# A nanobody against a Silvimonas DUF971 family protein

The target, a DUF971 family protein from Silvimonas (possibly one domain of it): MTPQQVVLTAQTLLLDWGDGPLRLTHVQLRAACRCSQCEAARRQGRGQTPAQDIRITRVEPLGHYAVQLVFSDGHDRGIYPWSMLRQLAA

The starting nanobody: QVQLVESGGGLVQSGDSLRLSCTASGRTLSGYIVGWYRQAPGKRRELVADIRDARNTYYADSVKGRFTISRDNTKDTVYLQMNSLKPEDTAVYYCNALSLREFRQYWGKGTQVTVSS

Structure prediction before any mutation:
Amino acid sequence: MTPQQVVLTAQTLLLDWGDGPLRLTHVQLRAACRCSQCEAARRQGRGQTPAQDIRITRVEPLGHYAVQLVFSDGHDRGIYPWSMLRQLAA
Amino acid sequence: QVQLVESGGGLVQSGDSLRLSCTASGRTLSGYIVGWYRQAPGKRRELVADIRDARNTYYADSVKGRFTISRDNTKDTVYLQMNSLKPEDTAVYYCNALSLREFRQYWGKGTQVTVSS
């Protein structure tokens, strides 16, 4: 289900489904990317904490099921289901 | 593991049609949302169309009425029919398969589409 509010701030992506805001940091979201490239890097032991100054540069909703997040390191392959984002914040 | 292989790209003239195919190996595409994305030089990778099933499709405004996405689960293949192509459709086209159940996603390596005026 699509959140009622989505706000990108300098520190967080704020999400609200009507039951209060949930906040995820830009670093947390970059580290949580499950695209096949990021998953392969983790399997090879090259998974790592993103740079602390990483930021989301674009938030693109995809229908009613997900959002594409584009990051300042040029990474644009991350597709995040809204349900995944809610679980991350819990 | 799922591997996605795109095919059907090429060089065409404005107004031409192309049909792209995205075929899965290793696992069936059943249960995945499959999307076509494109990336032109200097631009972000953007969603063009996606399909969950025959009644659940999405199209970007820039391609509505010109492009049609469809899937054949018996062949584990998703098609993008691209009609009335324009130079601004020039890009590498990527297939993405996304599971909402496992949150796994897979990208293909892409196929180049070039539309000359």

Both chains are numbered sequentially, without antibody-specific numbering. The site combines a strand surface (target L62, Y65, I79 and P81), a helical patch (S83, M84 and Q87), and two flanking stretches, R34–S36 and D76–G78. The binder lays CDR3 across it, supported by CDR1, CDR2 and the framework. All structures and binding outcomes here are computed predictions, not assay results.

## Around target Y65 and I79

Step 1 puts T28→S, D50→E and Q105→N in the binder, likely making it poorer than the starting design. Binder D50 originally hydrogen-bonds to target Y65, Q105 lies against target R34, C35 and I79, and T28 makes no lasting contact. The variant has no reliable placement, so its contacts cannot be read.

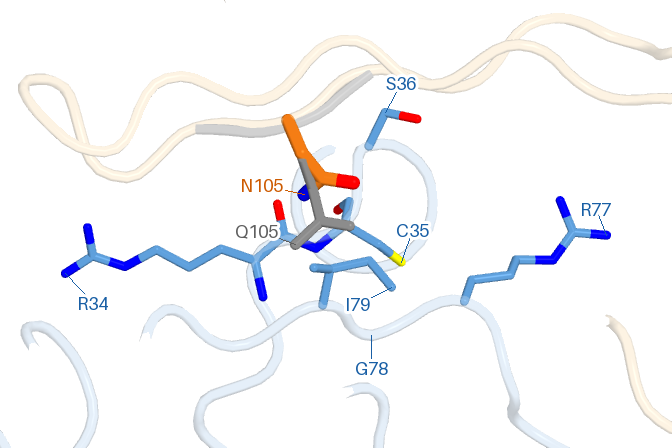
Q105→N overlaid on the earlier pose near target R34, C35 and I79, with the old side chain gray, the new one orange and target residues blue. Dashes in these pictures mark polar contacts in a single prediction; the discussion ignores those that don't recur across predictions.

Were the binder to take on D50→E, N96→M and R104→I, as in step 2, the predicted result would be a large loss of binding. Binder N96 only grazes target I79, and R104 has no regular partner. Glutamate may reach too far beside target Y65, but no dependable pose emerges to show it.

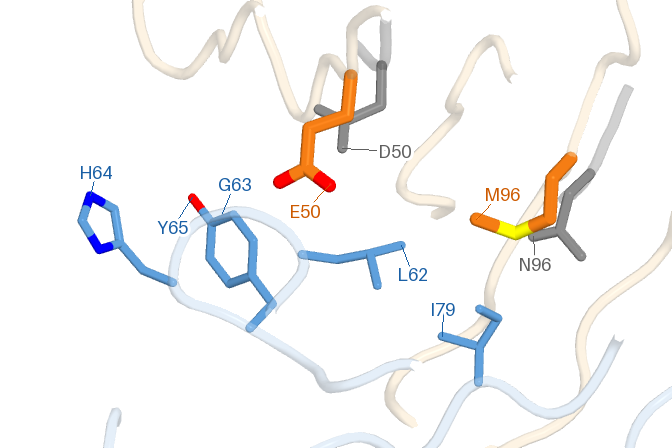
D50→E and N96→M beside target L62, Y65 and I79.

In step 3, the predicted effect of S30→I, D50→E and Q105→N is sharply reduced engagement. Binder S30 is not a regular contact, and the variant's position is again uncertain. All the variants so far share E50, making it a suspect.

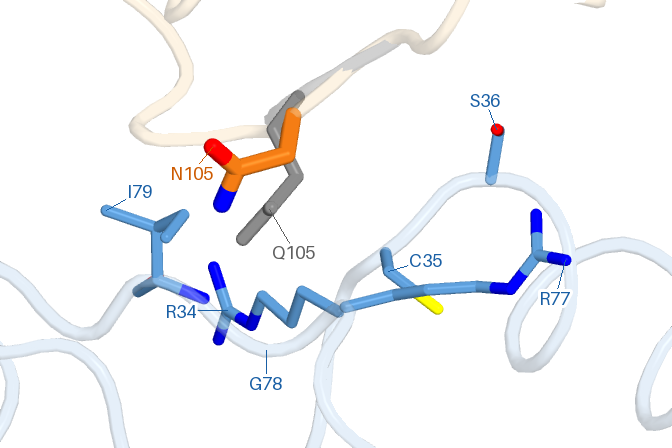
Q105→N on the earlier pose, near target R34, C35 and I79.

Introduced in step 4, I33→V and N96→M produce a large predicted loss. Valine shortens a side chain resting on target Y65, while methionine lengthens one near target I79. Without a trustworthy pose, neither can be singled out.

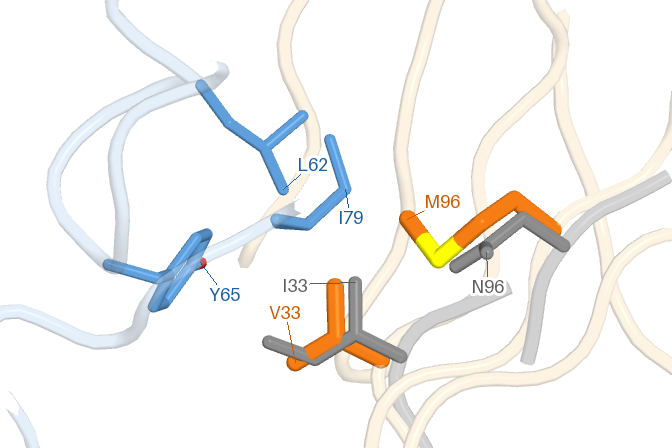
I33→V and N96→M with target L62, Y65 and I79.

Swapped in at step 5, S30→I and Q105→N leave predicted binding about the same, and are not kept. Binder I30 still has no stable partner. The pose shifts: N105 meets target L62 and I79, leaving R34 and C35, and binder F103 also reaches I79. Step 3 differs only by D50→E, which isolates glutamate as harmful in this background, perhaps because of its extra length.

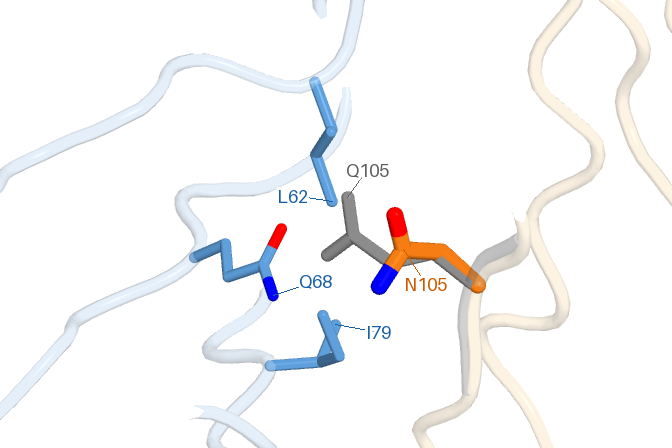
Q105→N near target L62, Q68 and I79, with the old binder laid onto the new pose.

## The helical patch and neighbouring strands

In step 6, modelled engagement by the F103→D, Y106→F variant wanes. Binder F103 spreads over target R34, P81, S83, M84 and Q87, whereas Y106 just brushes target S36. The new pose is unresolved, but a small, charged aspartate would plausibly cover that patch poorly.

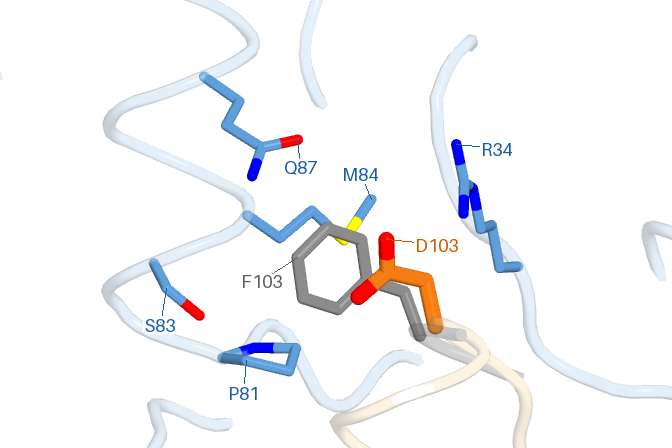
F103→D on the earlier pose, among target R34, P81, M84 and Q87.

Step 7, D50→T with N96→D, likely gives a far poorer binder. Threonine brings a branched side chain next to target Y65, and aspartate brings charge near the hydrophobic target I79. Either could be costly, and there is no credible pose to distinguish them.

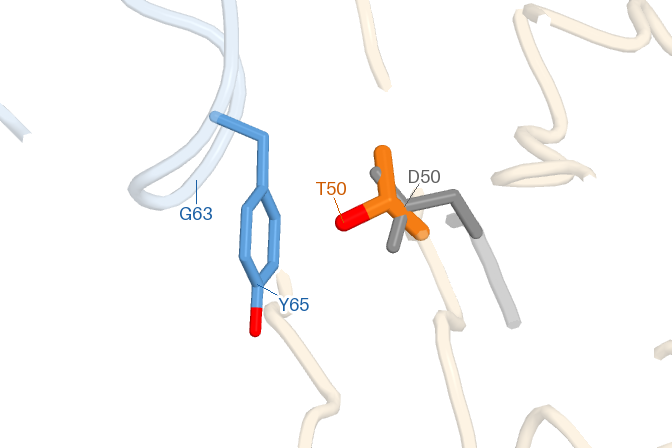
D50→T beside target G63 and Y65.

With R52→G and F103→Y in step 8, the expected result is a large loss of binding. Binder R52 only skims target Y65, though glycine could loosen CDR2. Tyrosine keeps the ring at 103 but adds a hydroxyl that the patch may not accommodate. The placement is too uncertain to tell.

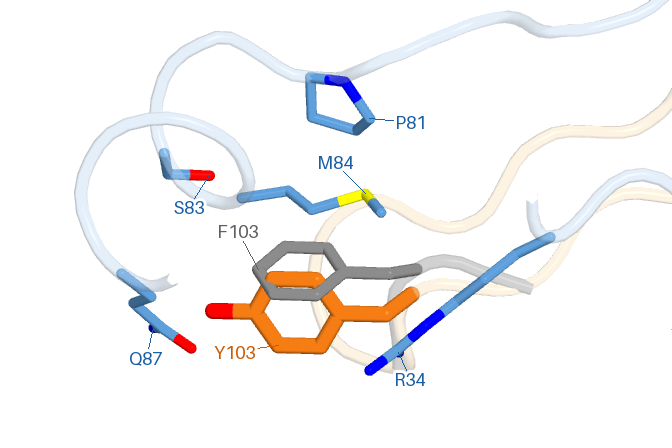
F103→Y on the earlier pose, facing target P81, S83, M84 and Q87.

In step 9, N96→K, L100→G and F103→L greatly reduce predicted engagement. Binder L100 normally sits on target Y65 and P81. Together these substitutions strip hydrophobic surface from CDR3 and put charge near target I79, which may explain why no clear pose forms.

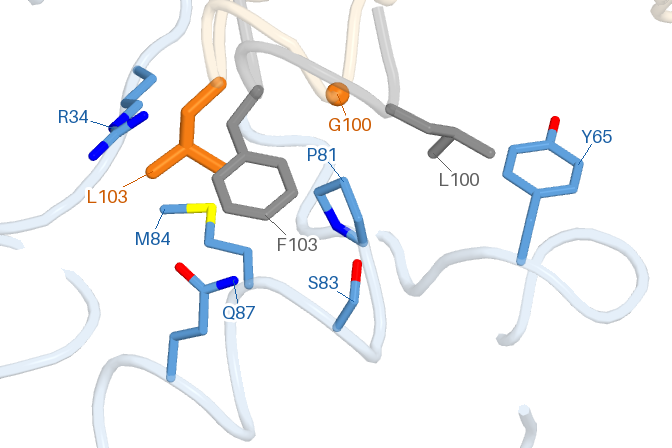
F103→L and L100→G on the earlier pose, with target Y65, P81 and M84.

Introducing L100→G and Y106→L in step 10 produces a large computed loss, again without a dependable pose. Binder F103 is intact this time. Glycine cannot cover target Y65 and P81 and makes the loop more flexible, a likelier cause than losing the faint touch on target S36, though the two are not separated.

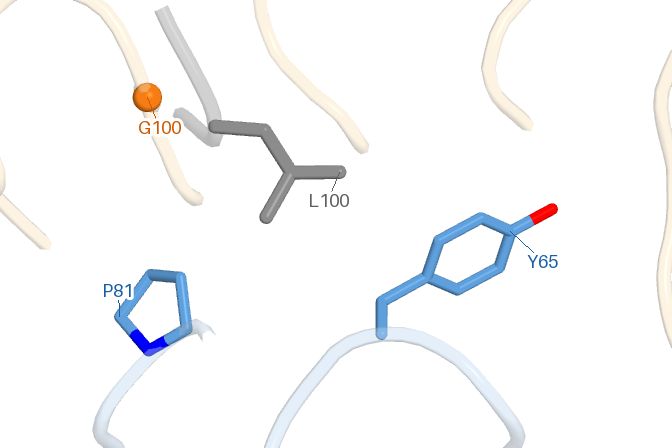
L100→G next to target Y65 and P81.

In step 11, R52→K, L98→I and F103→S severely impair predicted binding. Binder L98 also lies on target Y65 and P81. Isoleucine moves its branch point toward the backbone, serine removes the ring at 103, and lysine alters a marginal contact. The uncertain placement leaves their shares unknown.

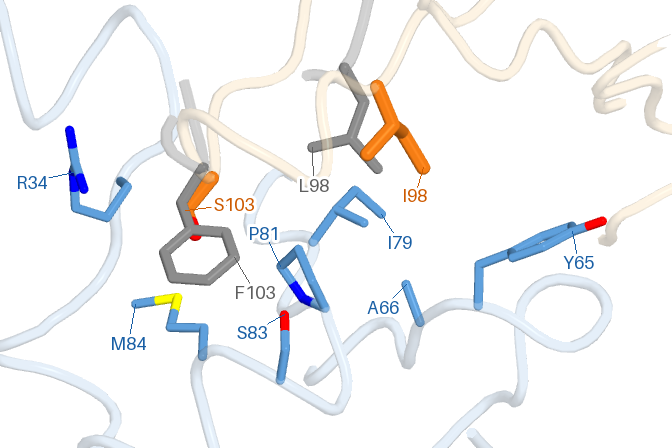
F103→S and L98→I with target Y65, I79, P81 and M84.

Predicted engagement by the N96→A, F103→W, Y106→M variant falls in step 12. Tryptophan may be too bulky for the patch around target M84, although there is no firm pose and the substitutions near target I79 and S36 could contribute. The starting design remains the best design so far.

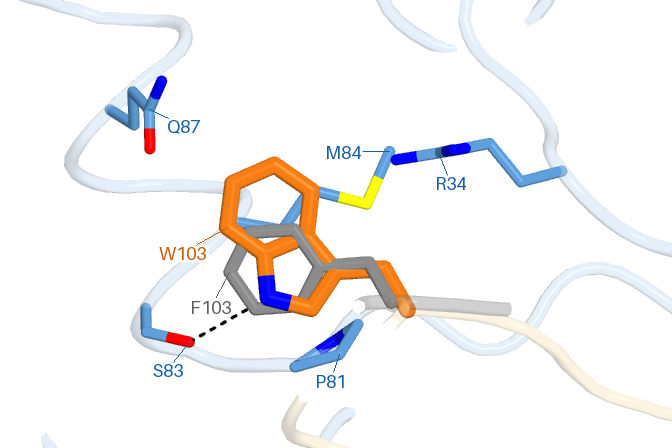
F103→W against target R34, P81, S83, M84 and Q87.

## The edge from target R34 to S36

Step 13 puts T28→S, R104→I and Q105→N in the binder, likely making it far better. Binder S28 has no regular contact, like T28, but I104 packs on target R34, which F103 relinquishes. Isoleucine plausibly suits the aliphatic stem of R34 better than another positive charge does.

Binder N105 keeps glutamine's contacts with target C35 and I79, including the hydrogen bond to the I79 backbone, and adds main-chain hydrogen bonds with target R34 and S36. Binder Y106 settles on target S36, and R45 on target D76. The shorter amide may let the backbones approach, but it brought no predicted gain in step 5, so credit stays with the combination. All three substitutions carry forward.

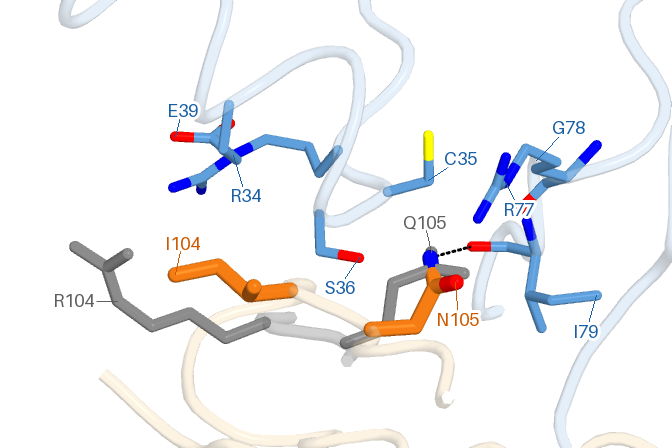
Q105→N and R104→I along target R34, C35, S36 and I79.

Were this design to take on L98→I, F103→N and N105→Q, as in step 14, the prediction would be a large loss against the best design so far. These disturb packing on target Y65, I79 and P81, the ring on the helical patch, and the residue paired with target R34 and S36. No reliable pose shows which matters most.

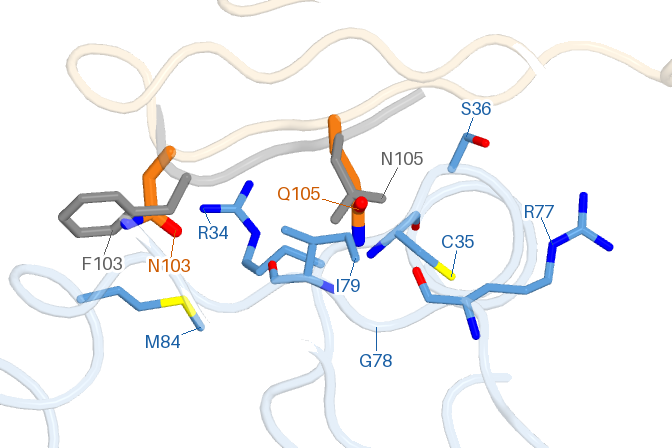
F103→N and N105→Q on the earlier pose, near target R34, S36, I79 and M84.

In step 15, the computed effect of L100→I and Y106→R is much reduced engagement. The binder adopts a different pose, with I100 still on target Y65 and P81. Binder R106 gives up tyrosine's packing on target S36 and lies near target R77, so charge repulsion is a reasonable suspect.

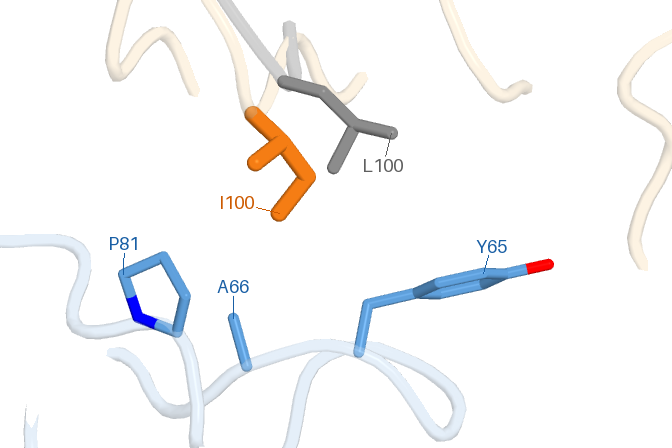
L100→I with target Y65, A66 and P81, the old binder laid onto the new pose.

## The strand surface from target L62 to P81

Introduced into the best design so far in step 16, D50→S and N96→M produce a predicted gain, and both are kept. Binder M96 packs on target I79, which asparagine only grazed. S50 drops the hydrogen bond to target Y65 and lightly touches target L62, while binder N105 gains a hydrogen bond to the target R77 backbone. Binder Y37, Q39 and R44 lose contacts with target I79, D76 and E60, respectively.

Methionine seems a natural partner for target I79, yet it also appears in the predicted losses of steps 2 and 4, so any benefit probably depends on its neighbours.

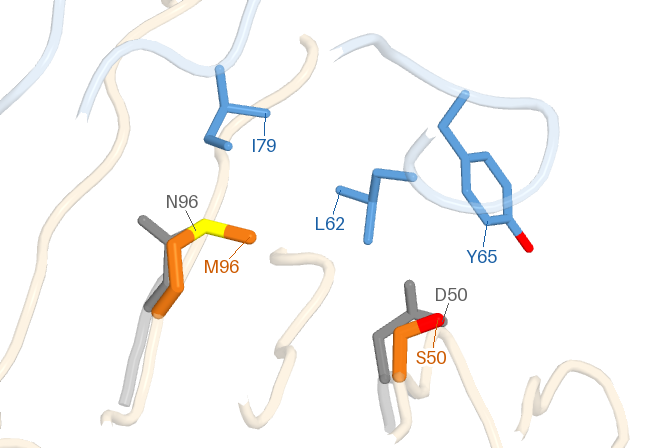
D50→S and N96→M with target L62, Y65 and I79.

Swapped in at step 17, S50→D, L98→F and L100→F severely impair modelled binding. Binder D50 now lies against the nonpolar target L62. F98 extends beyond target I79 and P81 to L62, Y65 and A66, while F100 keeps Y65 but loses P81. Binder N105 gains a hydrogen bond to the target C35 backbone, but E102 and I104 leave target R34, and Y106 leaves target S36. The larger rings may lever CDR3 off that edge.

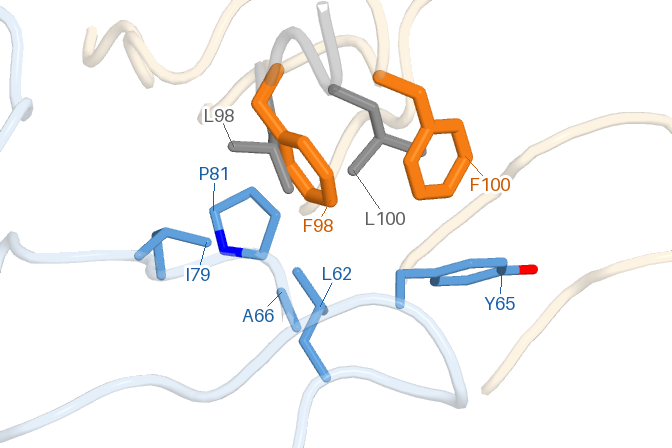
L98→F and L100→F over target L62, Y65, A66, I79 and P81.

## What the target asks of a binder

The best design overall comes from step 16 and carries T28→S, D50→S, N96→M, R104→I and Q105→N. It is predicted to bind far better than the start, with a confidently modelled interface.

Its sequence: QVQLVESGGGLVQSGDSLRLSCTASGRSLSGYIVGWYRQAPGKRRELVASIRDARNTYYADSVKGRFTISRDNTKDTVYLQMNSLKPEDTAVYYCMALSLREFINYWGKGTQVTVSS

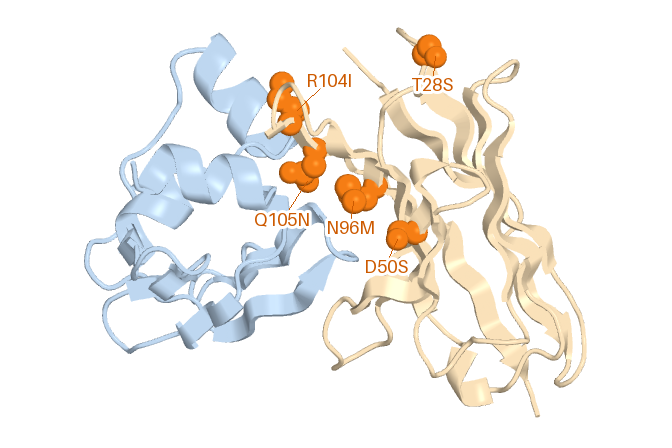
The final complex, with the target pale blue, the binder pale orange and side chains that differ from the start as orange spheres.

The predictions favor hydrophobic side chains of moderate size over target Y65, I79 and P81, supplied by binder I33, M96, L98 and L100. They favor phenylalanine at binder 103 on the helical patch: every variant replacing it fares worse, though always with other substitutions present. Along target R34–S36, they favor binder I104, N105 and Y106 together, combining packing with backbone hydrogen bonds. The framework adds binder L47 on target L62, W107 on target R77 and I79, and a salt bridge from R45 to target D76. At binder 50, a small serine is accepted alongside M96.

The clearest thing to avoid is glutamate at binder 50. More tentatively, the predictions disfavor charge at binder 96, glycine at 100, paired aromatic rings at 98 and 100, and a positive charge at 106 near target R77.